# Refining a minibinder against translation initiation factor IF-3

The target is translation initiation factor IF-3 from a Planctomycetota bacterium, a protein that helps the ribosome begin translation.

Target sequence, which may cover only part of the protein: MTQTYRVNRQIRVPEVRLIDHEGNQIGVVTIEDARRRADDANLDLVEVSPNVDPPVCRILDFGKFKYEQRKKEKGGAAKKHASQVKELRVRPAIGDHDLEYRIQQGRGFLSEGYKVQVVCVFKGRQMAHPQLGRQVIMEVVEKLSDICKVDGSPKLMGNRMTTLLVRK

Starting design, an 86-residue minibinder: SAANANEILSEEEYERRMAEWRKEMEILSKRGEDSSEAEFQAIINEMIAFTLKIAGGNIVFELELDGILDEIVKEVKEIKRRKRAQ

Here is the predicted structure of the unmutated complex.
């Protein structure tokens, strides 16, 4: 699963909610102060929640994060007989194009020997309509049914409905 | 000080932490829907604090939760905007 982050100079907002490299909430600071703190720590400034106002940024080693994320993904491929689980998140109102992209991601994980946990996250009023999430999950299952089987029916807990896919 | 951020979570541990996190986010988001702007900012800080607690230094998991939190906040902001327009 790949998510694009704005890092360092790509972050163009005037203020950010800063979390330092030790996990302390510094609070709202100027972008200049945030960059200075990241530079002083010899680390990167990463925008992790862009829709929060002001956006949330963390100071962390982005290269190490990408390496660990890649290692986690490749480690599963190198140990494809060892059961590792990848999460595939969708929303009940996901568009057809985005859903097809997610299905292709799931197919890749299953092909490499991962189990795939399909997670539908409900937001706000969507929680009153669990059938929409069930429908999306079942479409993913159907589209991947040539290479996987489902471990049980989708189960709703809190604002999430989940099911597990395993390679045939 | 245990910054073993990259330890792979077992399926059970992942599900347990995610369920606990989701339950708290549901509570906080509902409070946020009817909050003043100052209260909403404090609620966001609470969401961030709980995310850090649940992630326990697992940076890959932590950033995953941050992405979901971002979507939750976006939804709450839209709900607040619609209520104010009425």
């Amino acid at each position: 699963m790949t998510q694009t982050y704005r890092v360092n100079r790509q972050i163009r907002v005037p203020e950010v909610r800063l979390i330092d490299h030790e996990g302390n909430q510094i609070g709202v600071v100027t972008i200049e102060d945030a960059r200075r703190r990241a530079d002083d720590a010899n680390l990167d400034l990463v925008e992790v929640s862009p829709n929060v106002d002001p956006p949330v940024c963390r100071i962390l080693d982005f290269g190490k994060f990408k390496y660990e994320q890649r290692k986690k993904e490749k480690g599963g491929a190198a140990k494809k007989h060892a059961s590792q689980v990848k999460e595939l998140r969708v929303r009940p109102a996901i568009g057809d194009h985005d859903l097809e992209y997610r299905i292709q991601q799931g197919r890749g994980f299953l092909s490499e020997g991962y189990k795939v946990q399909v997670v539908c996250v409900f937001k706000g009023r969507q929680m009153a309509h669990p059938q929409l999430g069930r429908q999306v999950i079942m479409e993913v299952v159907e589209k991947l049914s040539d290479i996987c089987k489902v471990d049980g029916s989708p189960k709703l807990m809190g604002n999430r409905m989940t099911t597990l896919l395993v390679r045939k | 000080s245990a910054a073993n951020a990259n330890e792979i979570l077992s399926e059970e541990e992942y599900e347990r932490r995610m369920a606990e996190w989701r339950k708290e986010m549901e509570i906080l988001s509902k409070r946020g829907e009817d909050s003043s702007e100052a209260e909403f900012q404090a609620i966001i800080n609470e969401m961030i604090a709980f995310t850090l607690k649940i992630a326990g230094g697992n940076i890959v998991f932590e950033l995953e939760l941050d992405g979901i939190l971002d979507e939750i906040v976006k939804e709450v902001k839209e709900i607040k905007r619609r209520k104010r327009a009425q």

The site centers on target strands that carry the hydrophobic I19, V48, V56 and L60 alongside the positively charged R17 and R58. A loop containing P50, N51 and V52 and a helix bearing F65, E68 and K72 border them. The binder meets this surface mainly through its second and third helices.

All structures and outcomes here are computed, with each effect drawn from a comparison of modelled interfaces and none from measurement. Mutations always refer to the binder.

## 1. E26D and I48T

E26, in the binder's first helix, has no lasting target contact, while I48, in the second, rests against target I19 and Q25. Together the mutations are predicted to weaken binding greatly, and the starting design stays.

The variant cannot be placed reliably on the target. A smaller, more polar threonine may cover I19 poorly, but aspartate also tends to destabilize helices, so either change could be responsible.

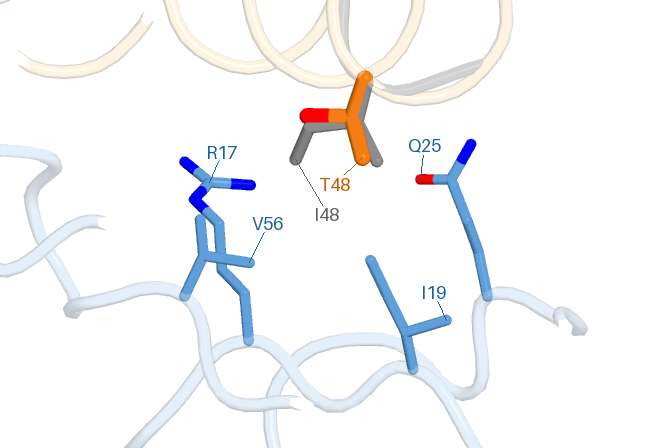
I48T overlaid on the earlier pose, with the old side chain in gray, the new one in orange and target R17, I19, Q25 and V56 in blue. Each close-up shows one of several predicted models, with close polar atoms joined by dashes; a bond that most other predictions lack is treated as absent in the text.

## 2. E71Q

E71 sits in the third helix without a steady partner on the target. The variant scores about level with the starting design and is not kept.

Q71 only grazes target N51, and the lost negative charge seems to matter little at this edge of the site.

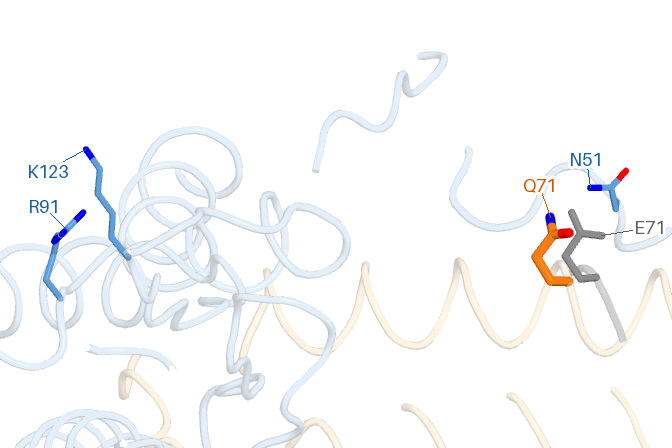
E71Q with target N51, R91 and K123.

## 3. L52Q and V60S

L52, in the second helix, touches target I19, and V60, in the third, lies against target F65 and K72. This pair is computed to be highly unfavorable and is discarded.

No dependable binding arrangement emerges. Both mutations put polar groups against nonpolar surface, a plausible cost that cannot be divided between them.

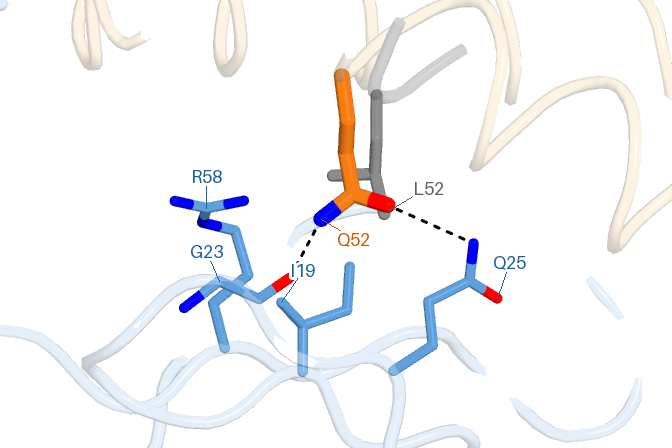
L52Q with target I19, G23, Q25 and R58.

## 4. R22E

This mutation reverses a charge in the first helix, where R22 makes no consistent target contact. It is expected to reduce affinity, so arginine remains.

The binder's placement becomes uncertain, and the contacts do not explain why.

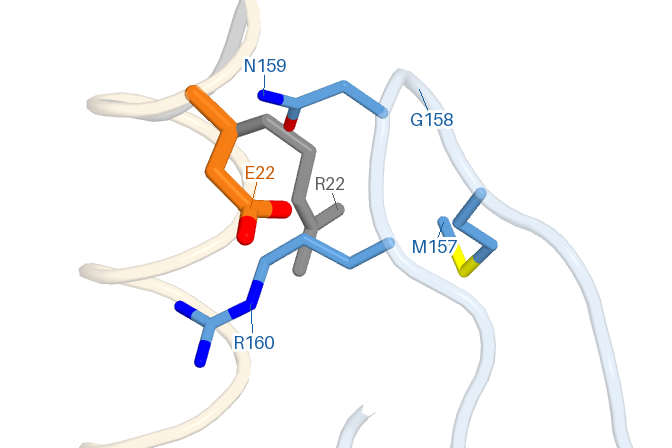
R22E overlaid on the earlier pose, with target M157, G158, N159 and R160.

## 5. N45D

N45, in the second helix, hydrogen-bonds to target R17 and has a backbone hydrogen bond with Q25. N45D is predicted to strengthen binding substantially, making it the best design so far.

D45 keeps the Q25 bond and forms a salt bridge with R17. Aspartate has nearly the shape of asparagine, so it probably adds charge attraction at little steric cost. The binder also shifts: its Q41 gains a backbone hydrogen bond with R17, while its E62 loses packing against target R58 and its D66 loses a salt bridge to that residue.

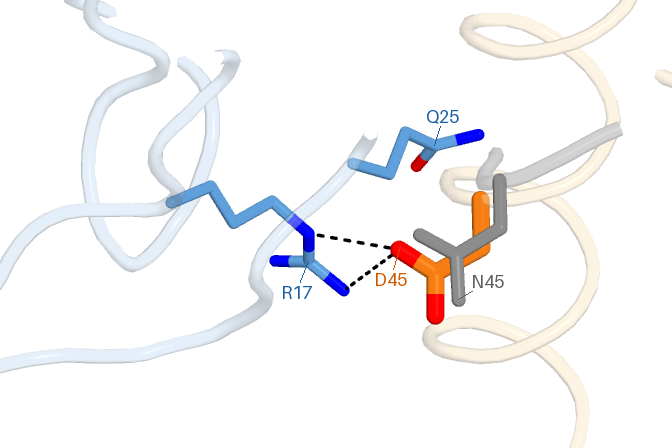
N45D with target R17 and Q25.

## 6. M18W

M18, in the first helix, brushes target M127 and G158, outside the main site. The tryptophan variant scores far below the N45D design and is dropped.

W18 presses against target M127, G158 and N159, and binder I68 also reaches N159, but the backbone hydrogen bond between binder Q41 and target R17 disappears. The bulky ring may gain peripheral contact at the expense of the central fit.

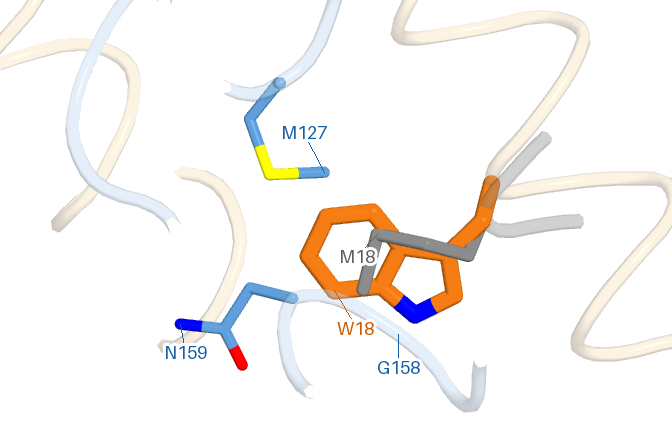
M18W with target M127, G158 and N159.

## 7. I72L

I72, in the third helix, leans on target G124 and R125. Predicted binding is essentially unchanged with leucine, and isoleucine is retained.

L72 has no persistent target contact, suggesting that this outlying patch contributes little.

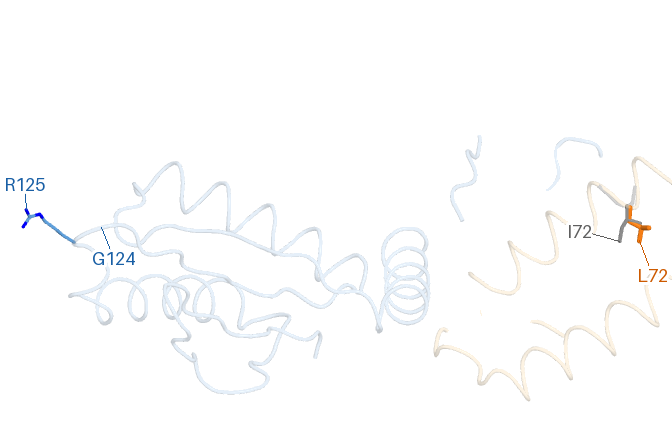
I72L with target G124 and R125.

## 8. L52I and D66K

L52 contacts target I19. D66, in the third helix, sits against target V48 and has a backbone hydrogen bond with S49. The combination is expected to reduce affinity sharply and is set aside.

The model finds no convincing position for the binder. Lysine may be repelled by nearby target R58, and isoleucine's earlier branching may fit I19 less well, but neither effect is isolated.

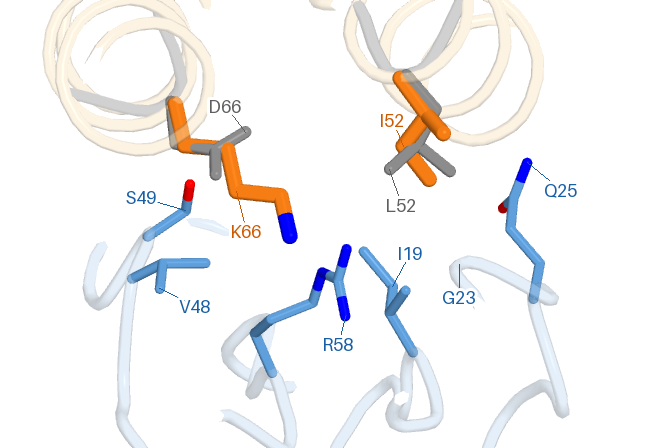
L52I and D66K overlaid on the earlier pose, with target I19, G23, Q25, V48, S49 and R58.

## 9. I48L and L69M

I48 now lies across target I19, Q25 and V56, while L69, in the third helix, skims S49 and V52. The variant scores well below the best design so far, which stands.

Its docking is unresolved. Since both replacements are hydrophobic, the result suggests that side-chain shape matters at one or both positions.

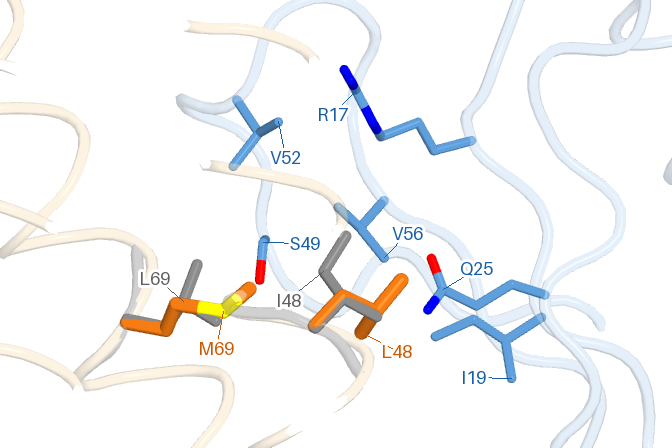
I48L and L69M overlaid on the earlier pose, with target R17, I19, Q25, S49, V52 and V56.

## 10. L52E

Here L52, the neighbor of target I19, changes alone. Glutamate is computed to be strongly unfavorable, so leucine stays.

The complex has no reliable predicted geometry. A charged group is costly to strip of water and a poor partner for I19. The earlier glutamine and isoleucine variants fit a preference for leucine's chemistry and shape, though each carries another mutation.

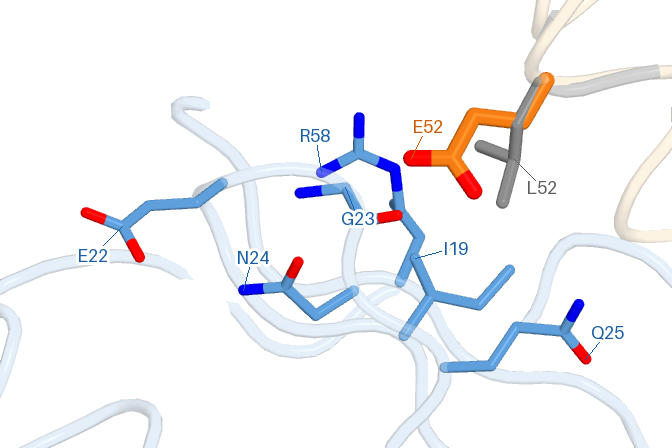
L52E overlaid on the earlier pose, with target I19, E22, G23, N24, Q25 and R58.

## 11. D45L and K77Y

D45 pairs with target R17 and bonds with Q25, while K77, in the third helix, hydrogen-bonds to the backbone of target N51. These mutations are predicted to weaken binding severely, and neither is carried forward.

The binder's position is left in doubt. Leucine cannot form the R17 salt bridge, a likely cost given variant 5, although tyrosine at 77 may contribute too.

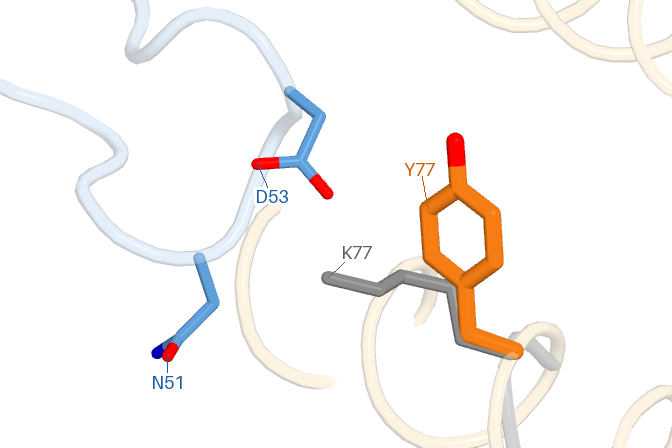
K77Y overlaid on the earlier pose, with target N51 and D53.

## 12. N6Y and Q41D

N6, in the binder's opening loop, makes faint contact with target K64 and E68. Q41, in the second helix, hydrogen-bonds with target R17, including through the backbone. The pair is expected to enhance affinity and joins N45D in the best design so far.

Y6 lies against K64, F65 and E68 on the target helix, and D41 adds a salt bridge to R17. Meanwhile binder I59 loses target F65, and binder V60 loses target E68. Both the broad aromatic ring and the added charge could help, and their shares are unknown.

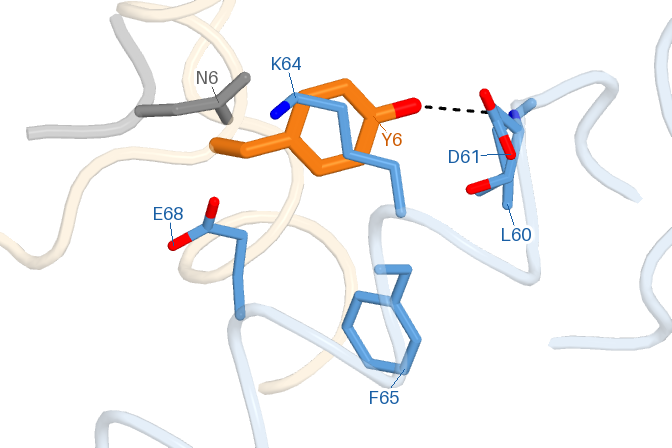
N6Y with target L60, D61, K64, F65 and E68.

## 13. L63Y

L63, in the third helix, nestles among target Y5, V48, L60 and F65. Tyrosine scores far below leucine here and is not adopted.

No trustworthy complex is predicted. This hydrophobic pocket probably lacks room for a larger, rigid ring with a polar hydroxyl.

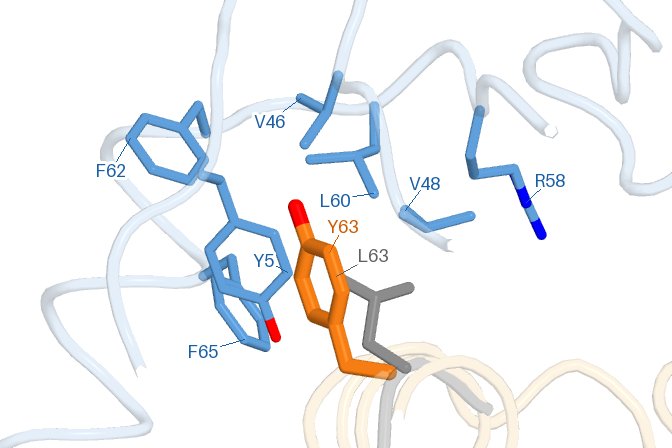
L63Y overlaid on the earlier pose, with target Y5, V46, V48, R58, L60, F62 and F65.

## 14. V73A

V73, in the third helix, meets V52 in the target loop. Shortening it to alanine is predicted to weaken binding greatly, so valine is kept.

The binder no longer settles into a clear position. Alanine may be too short to reach V52 or to support the packing around it.

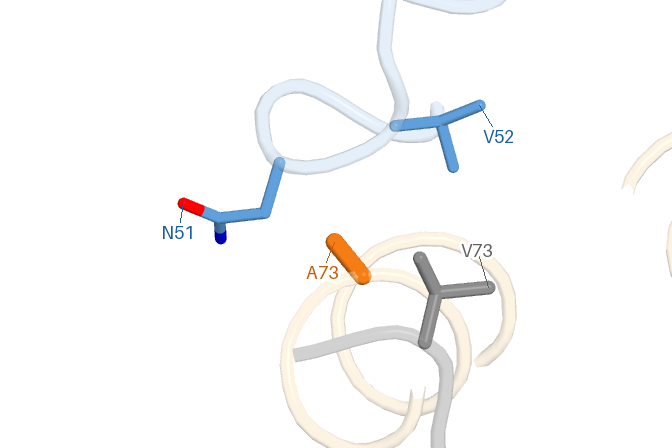
V73A overlaid on the earlier pose, with target N51 and V52.

## 15. D70G

D70, in the third helix, fits against target S49, P50 and N51, and hydrogen-bonds to the N51 side chain and the backbone of N51 and V52. The glycine variant scores about the same as the best design so far and does not replace it.

G70 has only a backbone hydrogen bond with S49. Binder K74 and K77 lose their N51 contacts, and binder I8 leaves target K72. However, binder E71 gains a hydrogen bond to N51 and binder I48 reaches R17, which may compensate.

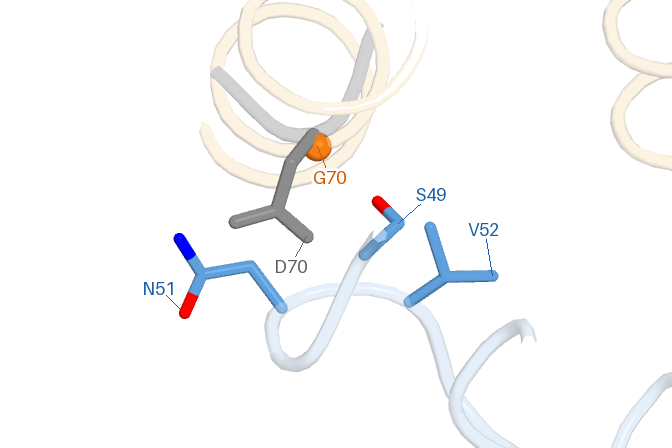
D70G, with the old binder overlaid on the new pose and target S49, N51 and V52 shown.

## 16. D66F

D66 still touches target V48 and has its backbone hydrogen bond with S49. Phenylalanine is computed to be favorable, and this variant becomes the best design so far.

F66 preserves that bond and spreads across target I19, V48 and V56. The binder shifts, bringing its I48 against target R17 and moving its I8 off target K72. The ring likely suits this hydrophobic patch better than aspartate, whose R58 salt bridge has been absent since variant 5.

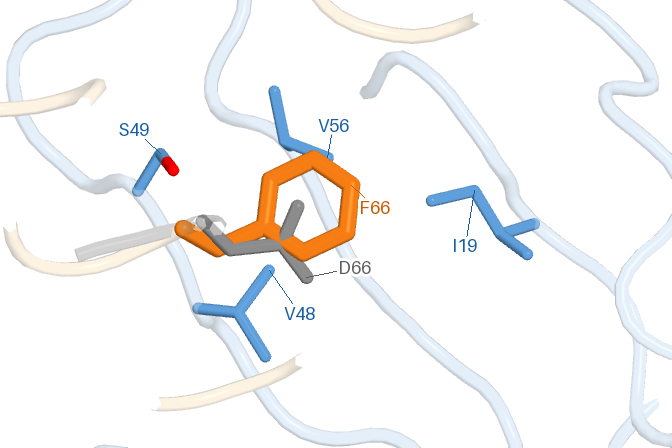
D66F with target I19, V48, S49 and V56.

## 17. D70N

With F66 in place, D70 still holds the target loop from S49 to V52. Its neutral counterpart, asparagine, is expected to reduce affinity and is not kept.

N70 retains most of those contacts but loses the hydrogen bond to the V52 backbone. Farther away, binder Y6 leaves the target helix, while binder N4, E7 and I59 gain contacts with target K79, K72 and L60, respectively. Because glycine is tolerated in the earlier background, these rearrangements may matter more than the missing charge itself.

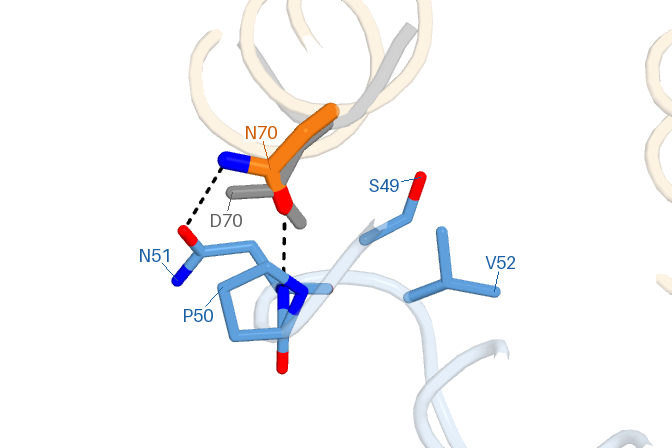
D70N with target S49, P50, N51 and V52.

## What this target wants from a binder

The best design overall is variant 16, carrying N6Y, Q41D, N45D and D66F. It scores far above the starting design, and its interface is modelled with confidence.

Final sequence: SAANAYEILSEEEYERRMAEWRKEMEILSKRGEDSSEAEFDAIIDEMIAFTLKIAGGNIVFELELFGILDEIVKEVKEIKRRKRAQ

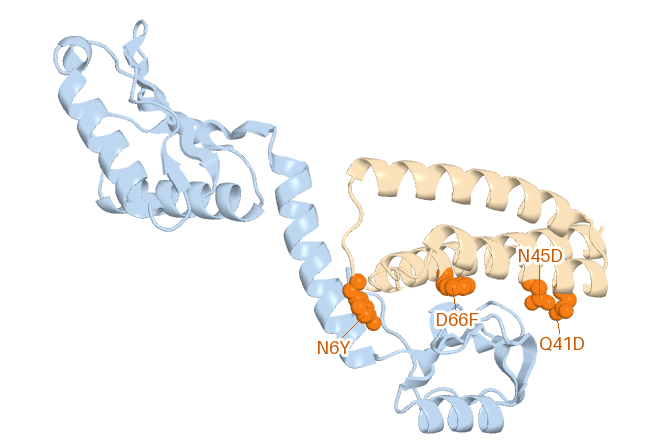
The final complex, with the target in pale blue, the binder in pale orange and side chains that differ from the start as orange spheres.

The predictions favor negative charge facing target R17, most clearly aspartate at binder position 45 and possibly also at 41. Over target I19, V48 and V56, they favor hydrophobic coverage: phenylalanine at 66 and leucine at 52, with I48 alongside, though it is never changed alone. Leucine at 63 suits the neighboring pocket, and tyrosine at 6 may help by covering the target helix. At the target loop, valine at 73 is preferred to alanine. Aspartate at 70 is preferred to asparagine, although the glycine result suggests its contacts are replaceable.

The same predictions argue against an acid at 52, tyrosine at 63, tryptophan at 18 and, for unclear reasons, glutamate at 22. They favor matching the charge and shape of the central site over adding contacts at its margins.